Interviewer: A lone arginine stands among the many aromatic and aliphatic side chains at this site on Pseudomonas methyltransferase type 11.

The target is: MIVSAIRDALAFSPEDQLLDLACGNGALSQYFFDECENFLGVDVSEILIDVAKRYFEQPKRQFVLADVGEYILSEPNPQRFTKVLCYGSFSYFPEHTARRVLTRLSEDFTNVDRIFIGNLPDLDLHEAFYTDGRTHDHELKKADSLIGIWRSPSEFKALAEECGWHSTIQRMPSDFYAGHYRYDVLLARDV

The starting minibinder, our first reference, is: MFIILKSSKEVQEIAKELSDAFLNGISSPEEFRELVKKILKENPDLTAQEVHVIEMFKDELFYA

Backbone model:
């Protein structure tokens, strides 16, 4: 379900170079290894990156321990990448980091044509998650909260456009475990 | 998987154990859920928030 949505959105070609931002233990990443020529996974968790390296690392499937916000500034060859994935973690970026990542991707990663940002908490649907009838307003915009920063689809489209990306909102099927409060976004360049 | 970094060392070690079990071929969703239940029972001093982080990590692994 998640894998097919990503495949459909990113439209992999055999020559693609996939950058997986906040890749964790590589459990999702592994499904794309045969779709792409090269892969780099970046994650800030030493424990999860060590797992990813033990199970998956090969010459064309590399993993780097780094903070994504810092990595995006220090990548020595940003033009090598053609596709970007960020699943389940974008909401945990502080606002300035989220803007930095999207802007650097648009301005310096010039060969990236599509970005998939998945599992975003939808601010318009926060009451479907917080069902206790209490206010949670102060938590909805905190990157260090349980879910991170909640953005409506309209807010995310505005952020992406300010950073140079055209965005398409994608909803999950009704039987997806988080579909009642989460959505996906495909980013592409304006044509 | 980003939320694991913001968690205690105990939660991070649990995330490693779950990762190893998932990637070494625990072959059924039921076995994985039973492993999570066992780990939570063995760690009764985890906070409610820590338990929530582990459950979210389990769901992300399971629904990939």
């Amino acid at each position: 379900m998640i894998v097919s949505a990503i495949r459909d959105a990113l439209a992999f070609s055999p020559e693609d170079q996939l950058l997986d931002l906040a890749c964790g233990n590589g459990a999702l990443s592994q499904y794309f290894f045969d779709e792409c020529e090269n892969f780099l996974g970046v994650d800030v968790s030493e424990i999860l990156i060590d797992v990813a390296k033990r199970y998956f690392e090969q010459p064309k499937r590399q993993f780097v321990l780094a903070d994504v916000g810092e990595y995006i500034l220090s990548e020595p060859n940003p033009q090598r990448f053609t596709k970007v994935l960020c699943y389940g973690s974008f909401s945990y970026f502080p606002e300035h980091t989220a803007r930095r990542v999207l802007t650097r991707l648009s301005e310096d990663f010039t060969n990236v044509d599509r970005i998939f940002i998945g599992n975003l908490p939808d601010l318009d649907l926060h009451e479907a998650f917080y069902t206790d009838g209490r206010t949670h307003d102060h938590e909805l915009k905190k990157a260090d909260s349980l879910i991170g920063i909640w953005r409506s689809p309209s807010e995310f489209k505005a952020l992406a456009e300010e950073c140079g990306w055209h965005s398409t909102i994608q909803r999950m099927p009704s039987d997806f475990y988080a579909g009642h409060y989460r959505y996906d976004v495909l980013l592409a360049r304006d044509v | 998987m980003f939320i694991i970094l913001k968690s205690s060392k105990e939660v991070q070690e649990i995330a490693k154990e779950l990762s190893d079990a998932f990637l070494n071929g625990i072959s059924s969703p039921e076995e994985f859920r039973e492993l999570v239940k066992k780990i939570l029972k063995e760690n009764p001093d985890l906070t409610a928030q820590e338990v929530h982080v582990i459950e979210m990590f389990k769901d992300e692994l399971f629904y990939a």

Designer: Every structure and binding effect here is a computer prediction, not a measurement. Edited residues belong to the binder, and the partners I name belong to the target.

Interviewer: The binder's Ile3 rests on the target's Tyr92, and its Phe57 on Leu48. Is binding lost with Ile3→Ser/Phe57→Val?

Designer: Yes, predicted binding declines. Ser3 keeps Tyr92 and adds a backbone hydrogen bond to Ser89, but Val57 has no steady partner, probably being too short to reach Leu48.

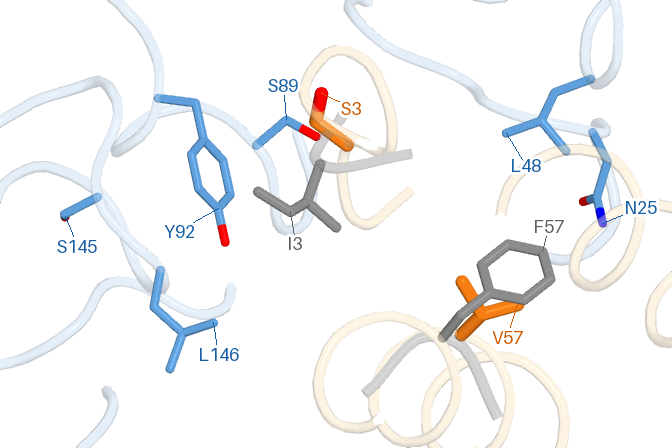
Ile3→Ser/Phe57→Val near Tyr92 and Leu48, with old side chains gray, new ones orange and target residues blue. The close-ups each come from a single predicted structure, whose polar contacts are dashed; the text counts only contacts that most of the models share.

Interviewer: Lys6 touches Asp144 and hydrogen-bonds to Ala143's backbone; Gln49 touches Leu146. How does binding shift, if at all, with Lys6→Arg/Gln49→Arg?

Designer: It shifts upward in the prediction, making this the reference. Both keep their contacts, and Arg6 also bonds to Tyr92's backbone. Arginine's branched tip can bridge carbonyls, though either edit may be responsible.

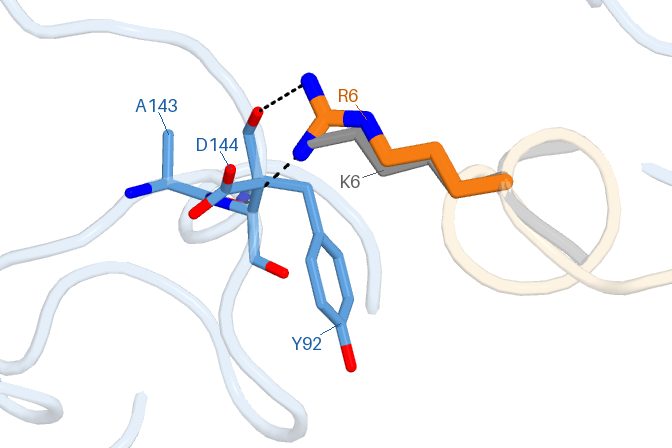
Lys6→Arg beside Tyr92, Ala143 and Asp144.

Interviewer: Met1 contacts Gly24, Leu48 and Ser89, Arg6 makes those bonds, and Glu60 grazes Tyr177. Consider Met1→Phe/Arg6→Tyr/Glu60→Leu. Does it raise, lower or preserve binding?

Designer: Lowers it, as modelled. Leu60 gains Tyr87, but Phe1 only brushes the target and Tyr6 finds no lasting partner. Rigid rings may fit poorly where flexible chains sat.

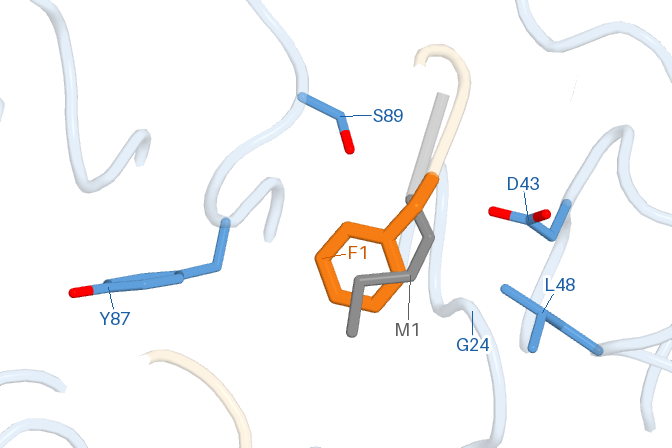
Met1→Phe near Gly24, Leu48 and Ser89.

Interviewer: Phe57 lies on Leu48, while Ala64 skims Leu28 and Tyr31. Does Phe57→Tyr/Ala64→Asn cost binding?

Designer: Yes, predicted binding falls sharply. Tyr57 trades Leu48 for a hydrogen bond to Asn25, and Asn64 meets Leu28. The hydroxyl may pull the ring off its hydrophobic partner.

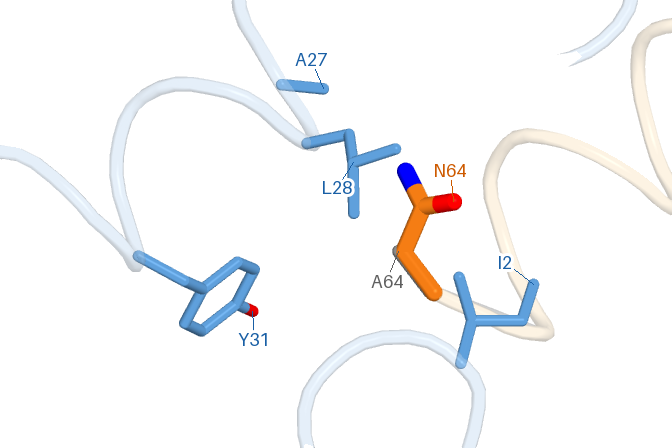
Ala64→Asn near Leu28 and Tyr31.

Interviewer: Leu23 touches Ala27, Tyr55 and Phe56, Phe57 touches Leu48, and Asp59 touches Tyr177. Which way does Leu23→Ile/Phe57→Arg/Asp59→Leu shift binding?

Designer: Far downward, by prediction, with no reliable placement of the binder. A charge beside Leu48 could be costly, but the edits can't be separated.

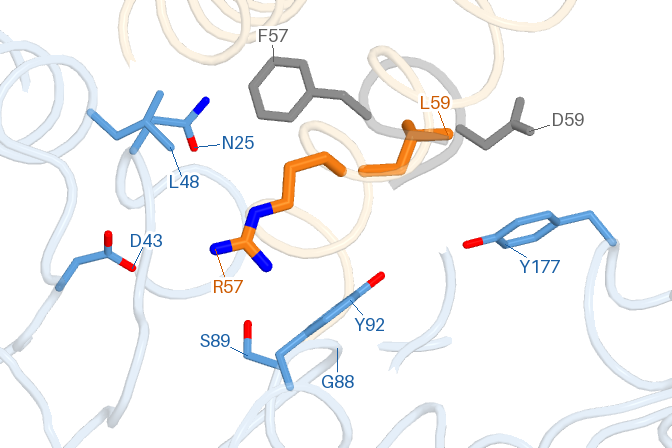
Phe57→Arg/Asp59→Leu overlaid on the reference pose near Leu48 and Tyr177.

Interviewer: Ala15 has no steady partner; Asp20 forms a salt bridge with Arg54 and hydrogen-bonds to Tyr55. Consider Ala15→Pro/Asp20→Glu. Is binding raised, lowered or preserved?

Designer: Greatly lowered in the model, and the pose becomes uncertain. Proline lacks the amide hydrogen a helix needs, so it may distort the binder's second helix.

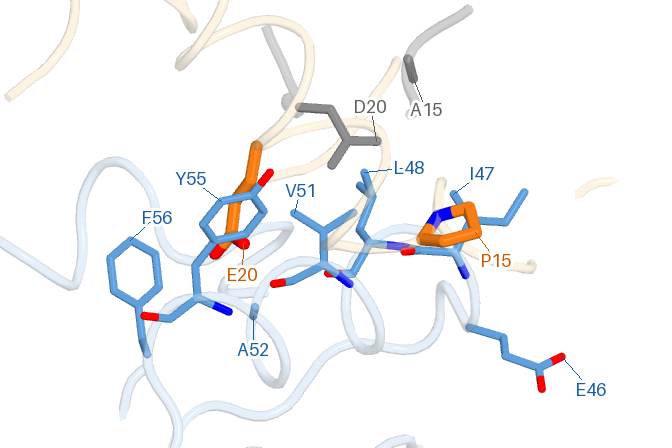
Ala15→Pro/Asp20→Glu overlaid on the reference pose near Ile47, Val51 and Tyr55.

Interviewer: Gln12 leans on Ile47, and Phe22 on Ala27. Is binding lost with Gln12→Phe/Phe22→Ile?

Designer: Yes, predicted binding drops steeply. No trustworthy pose emerges, so contacts can't explain why.

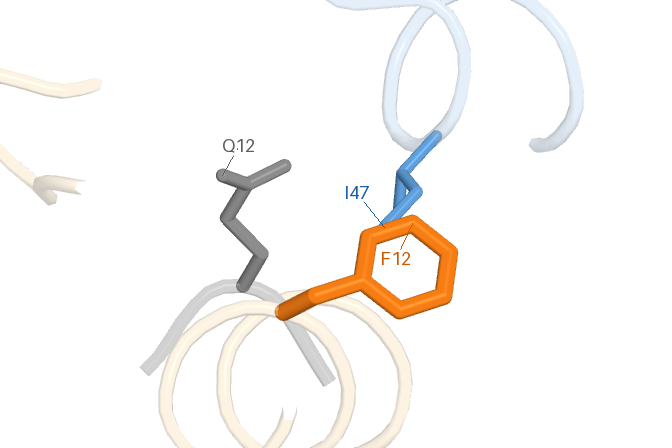
Gln12→Phe overlaid on the reference pose beside Ile47.

Interviewer: Asp20 holds Arg54 and Tyr55, and Tyr63 rests on Tyr177. Can you tell me how binding shifts with Asp20→Glu/Tyr63→Leu?

Designer: It hardly shifts in the prediction, so the reference stays. Glu20 keeps the salt bridge but loses Tyr55, while Leu63 adds Ile2, Tyr87 and Phe176. Gains and losses may cancel. Glutamate's tolerance here also points to proline as the earlier problem.

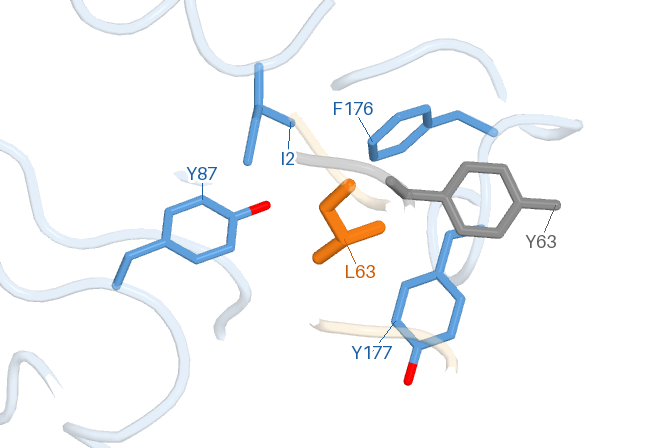
Tyr63→Leu among Ile2, Tyr87, Phe176 and Tyr177.

Interviewer: Ser19 hydrogen-bonds to Asn25 and touches Val51; Glu60 skims Gly88, Asn119 and Tyr177. Consider Ser19→Gln/Glu60→Lys. What happens to binding?

Designer: The model lowers it greatly and cannot settle on a pose. Glutamine may overfill serine's space, though the charge reversal could also matter.

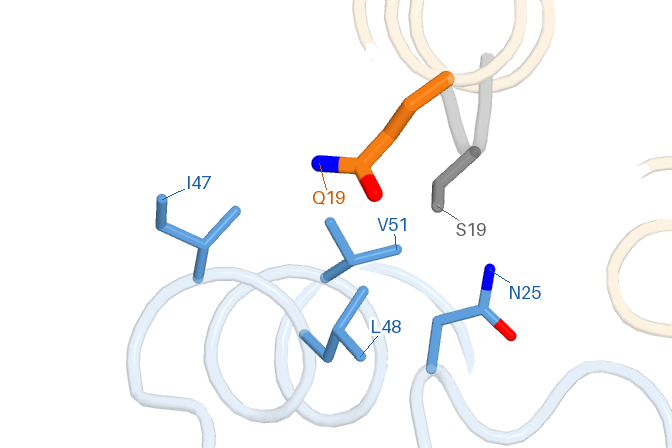
Ser19→Gln near Asn25 and Val51.

Interviewer: Ile3 contacts Tyr92 and Leu146, Leu5 contacts Val44, and Leu23 contacts Ala27, Tyr55 and Phe56. Is binding lost with Ile3→Phe/Leu5→Ala/Leu23→Phe?

Designer: No, a gain is predicted, and this becomes the reference. Phe3 keeps Tyr92, Ala5 adds Ser45, and Phe23 extends to Asn25 and Val51. The broader ring plausibly fills that aromatic patch better, though credit is shared.

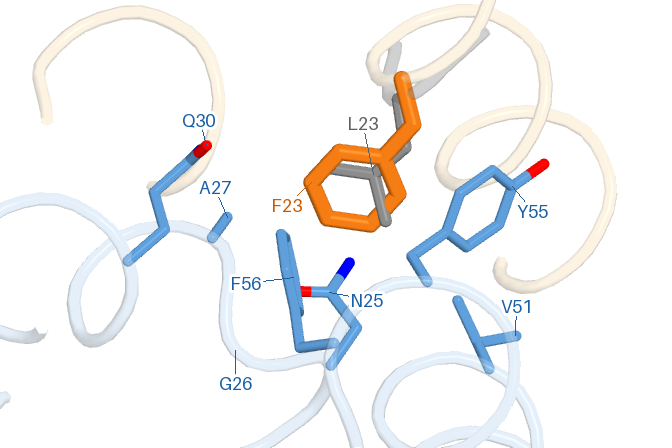
Leu23→Phe among Asn25, Ala27, Val51, Tyr55 and Phe56.

Interviewer: Phe23 now spans that patch, and Ser19 bonds to Asn25. How does Ser19→Val/Phe23→Ile shift binding, if at all?

Designer: Sharply downward, as computed. Val19 stays in contact but has no hydroxyl for Asn25, and Ile23 retains only Tyr55 and Phe56. Both losses probably count.

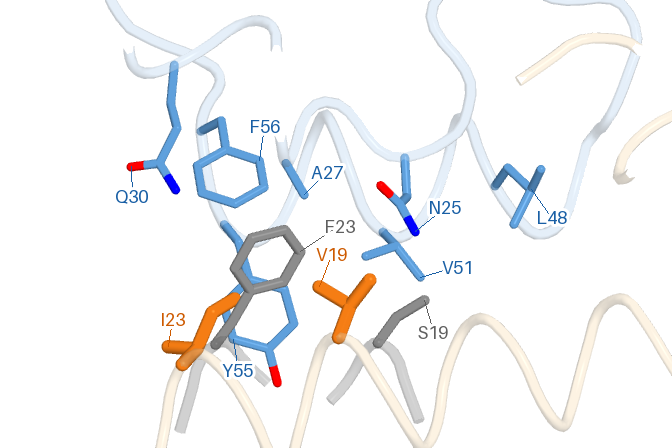
Ser19→Val/Phe23→Ile near Asn25, Val51, Tyr55 and Phe56.

Interviewer: Phe57 sits against Leu48, and Tyr63 against Tyr177. Consider Phe57→Trp/Tyr63→Met. Is binding raised, lowered or preserved?

Designer: Lowered, in the prediction. Trp57 keeps Leu48, and Met63 adds Ile2, Tyr87 and Phe176, so these contacts don't explain it. Leucine made the same additions without apparent harm, which casts suspicion on tryptophan's bulk.

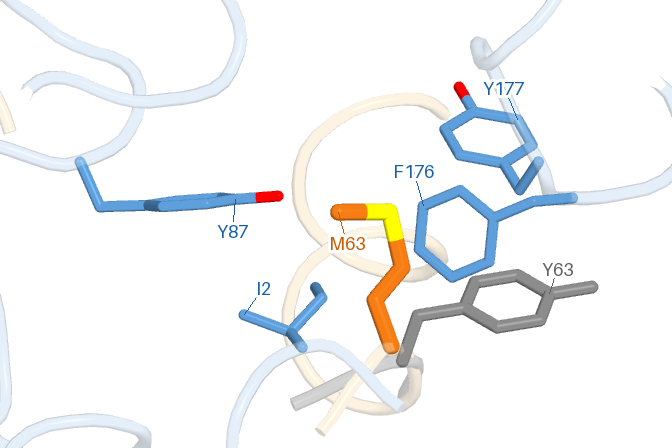
Tyr63→Met among Ile2, Tyr87, Phe176 and Tyr177.

Interviewer: Ala5 touches Val44 and Ser45, Ser19 bonds to Asn25, and Tyr63 touches Tyr177. Does Ala5→Tyr/Ser19→Ala/Tyr63→Thr cost binding?

Designer: Yes, heavily in the model, and the binder moves. Thr63 gains a backbone bond with Ile2, but Tyr5 loses steady contact and Ala19 loses the hydrogen bond. Tyrosine may be too large beside Val44.

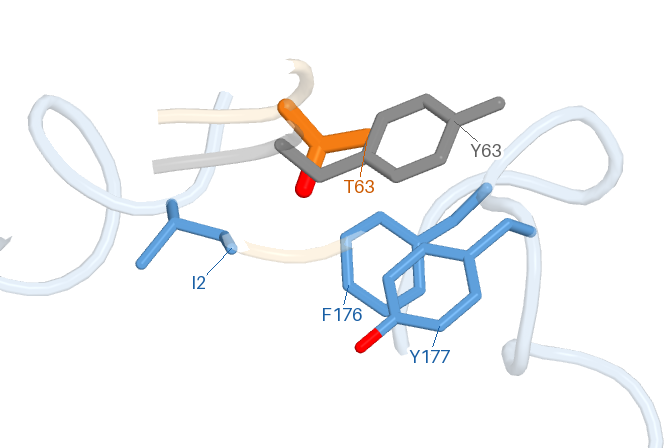
Tyr63→Thr near Ile2 and Tyr177.

Interviewer: His52 touches Phe129 and Leu146, while Glu60 still only grazes the target. Where does His52→Met/Glu60→Leu shift binding?

Designer: Upward, by prediction, giving a new reference. Met52 keeps only Leu146, and Leu60 settles against Tyr87. Nonpolar chains likely suit those partners. Leu60 also appeared in a losing mutant, where its companion edits may have masked a benefit.

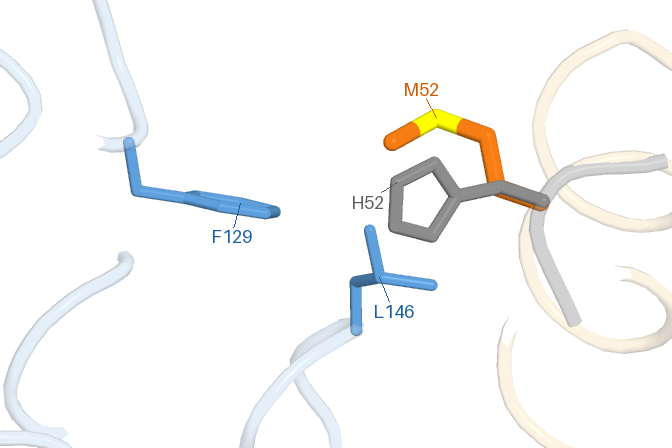
His52→Met near Phe129 and Leu146.

Interviewer: Phe2 contacts Val44 and Tyr92, and Ala64 now contacts Ala27 and Leu28. Consider Phe2→Pro/Ala64→Gln. Does it raise, lower or preserve binding?

Designer: Raises it, as modelled, so both edits carry forward. Pro2 keeps only Tyr92. Gln64 lies against Leu28 and Tyr31, and its backbone hydrogen-bonds with those of Ile2 and Val3. That may secure the binder's tail, while proline fits a helix's start far more easily than its middle.

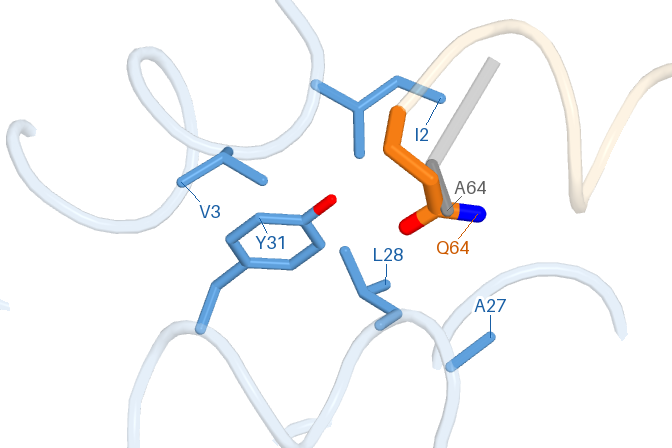
Ala64→Gln among Ile2, Val3, Leu28 and Tyr31.

Interviewer: Gln12 now barely reaches Ile47; Arg49 bonds to Asp144's backbone and touches Ser145 and Leu146. Is binding lost with Gln12→Asp/Arg49→Lys?

Designer: Yes, the predicted loss is large. Asp12 meets Ile47, and Lys49 keeps the bond but loses Ser145. The binder's first residues lose contacts too. A charge against hydrophobic Ile47 may hurt, as may lysine's smaller tip.

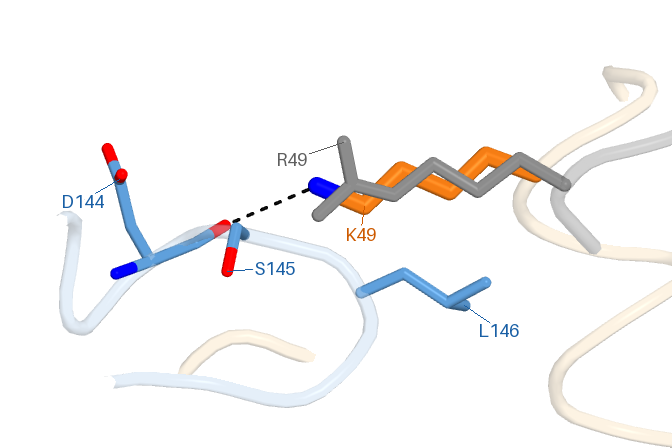
Arg49→Lys beside Asp144, Ser145 and Leu146.

Interviewer: Met56 covers Leu146 and Ile147, and Tyr63 touches Tyr177. How does binding shift with Met56→Gln/Tyr63→Pro?

Designer: Predicted binding stays about level, and the reference stands. Gln56 trades Ile147 for a bond to Leu146's backbone, and Pro63 adds Ile2, while Gln64 loses its backbone bonds. These exchanges may balance.

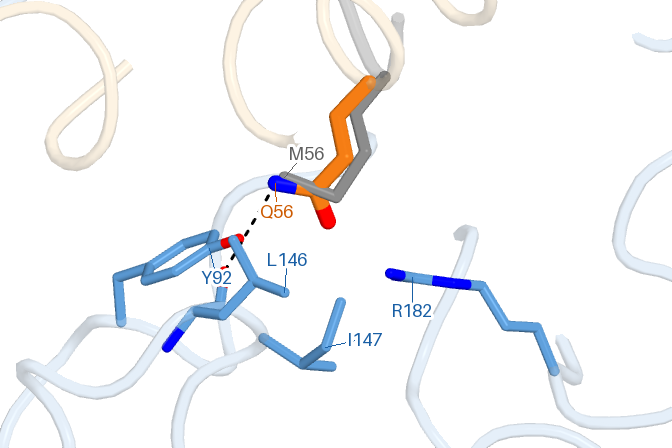
Met56→Gln near Leu146 and Ile147.

Interviewer: Which design is best overall?

Designer: The mutant that added Phe2→Pro/Ala64→Gln. It has a confidently modelled interface and is predicted to bind far better than the start.

Its sequence is: MPFIARSSKEVQEIAKELSDAFFNGISSPEEFRELVKKILKENPDLTAREVMVIEMFKDLLFYQ

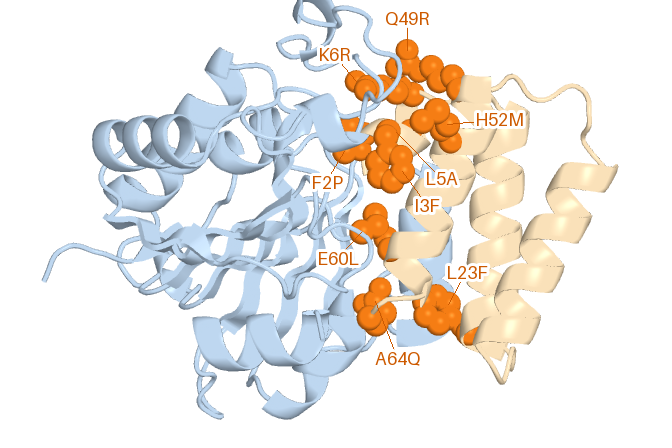
The final complex, with the target pale blue, the binder pale orange and changed side chains as orange spheres.

Interviewer: What does this target want from a binder?

Designer: The predictions favor hydrophobic cover: the binder's Phe23 over the target's Val51, Tyr55 and Phe56, Phe57 and Met1 on Leu48, Pro2 and Phe3 on Tyr92, Met52 on Leu146, and Leu60 on Tyr87. They favor polar links as well: small Ser19 to Asn25, an acid at position 20 facing Arg54, arginines at 6 and 49 reaching the backbone of Ala143 and Asp144, and Gln64 pairing with the target's first residues. Binder positions 56 and 63 look more flexible.

Edits always came in groups, so individual credit is inferred. Still, the predictions argue against a mid-helix proline, aromatic rings at binder positions 1, 5 and 6, isoleucine at 23, and replacing Ser19 or Phe57.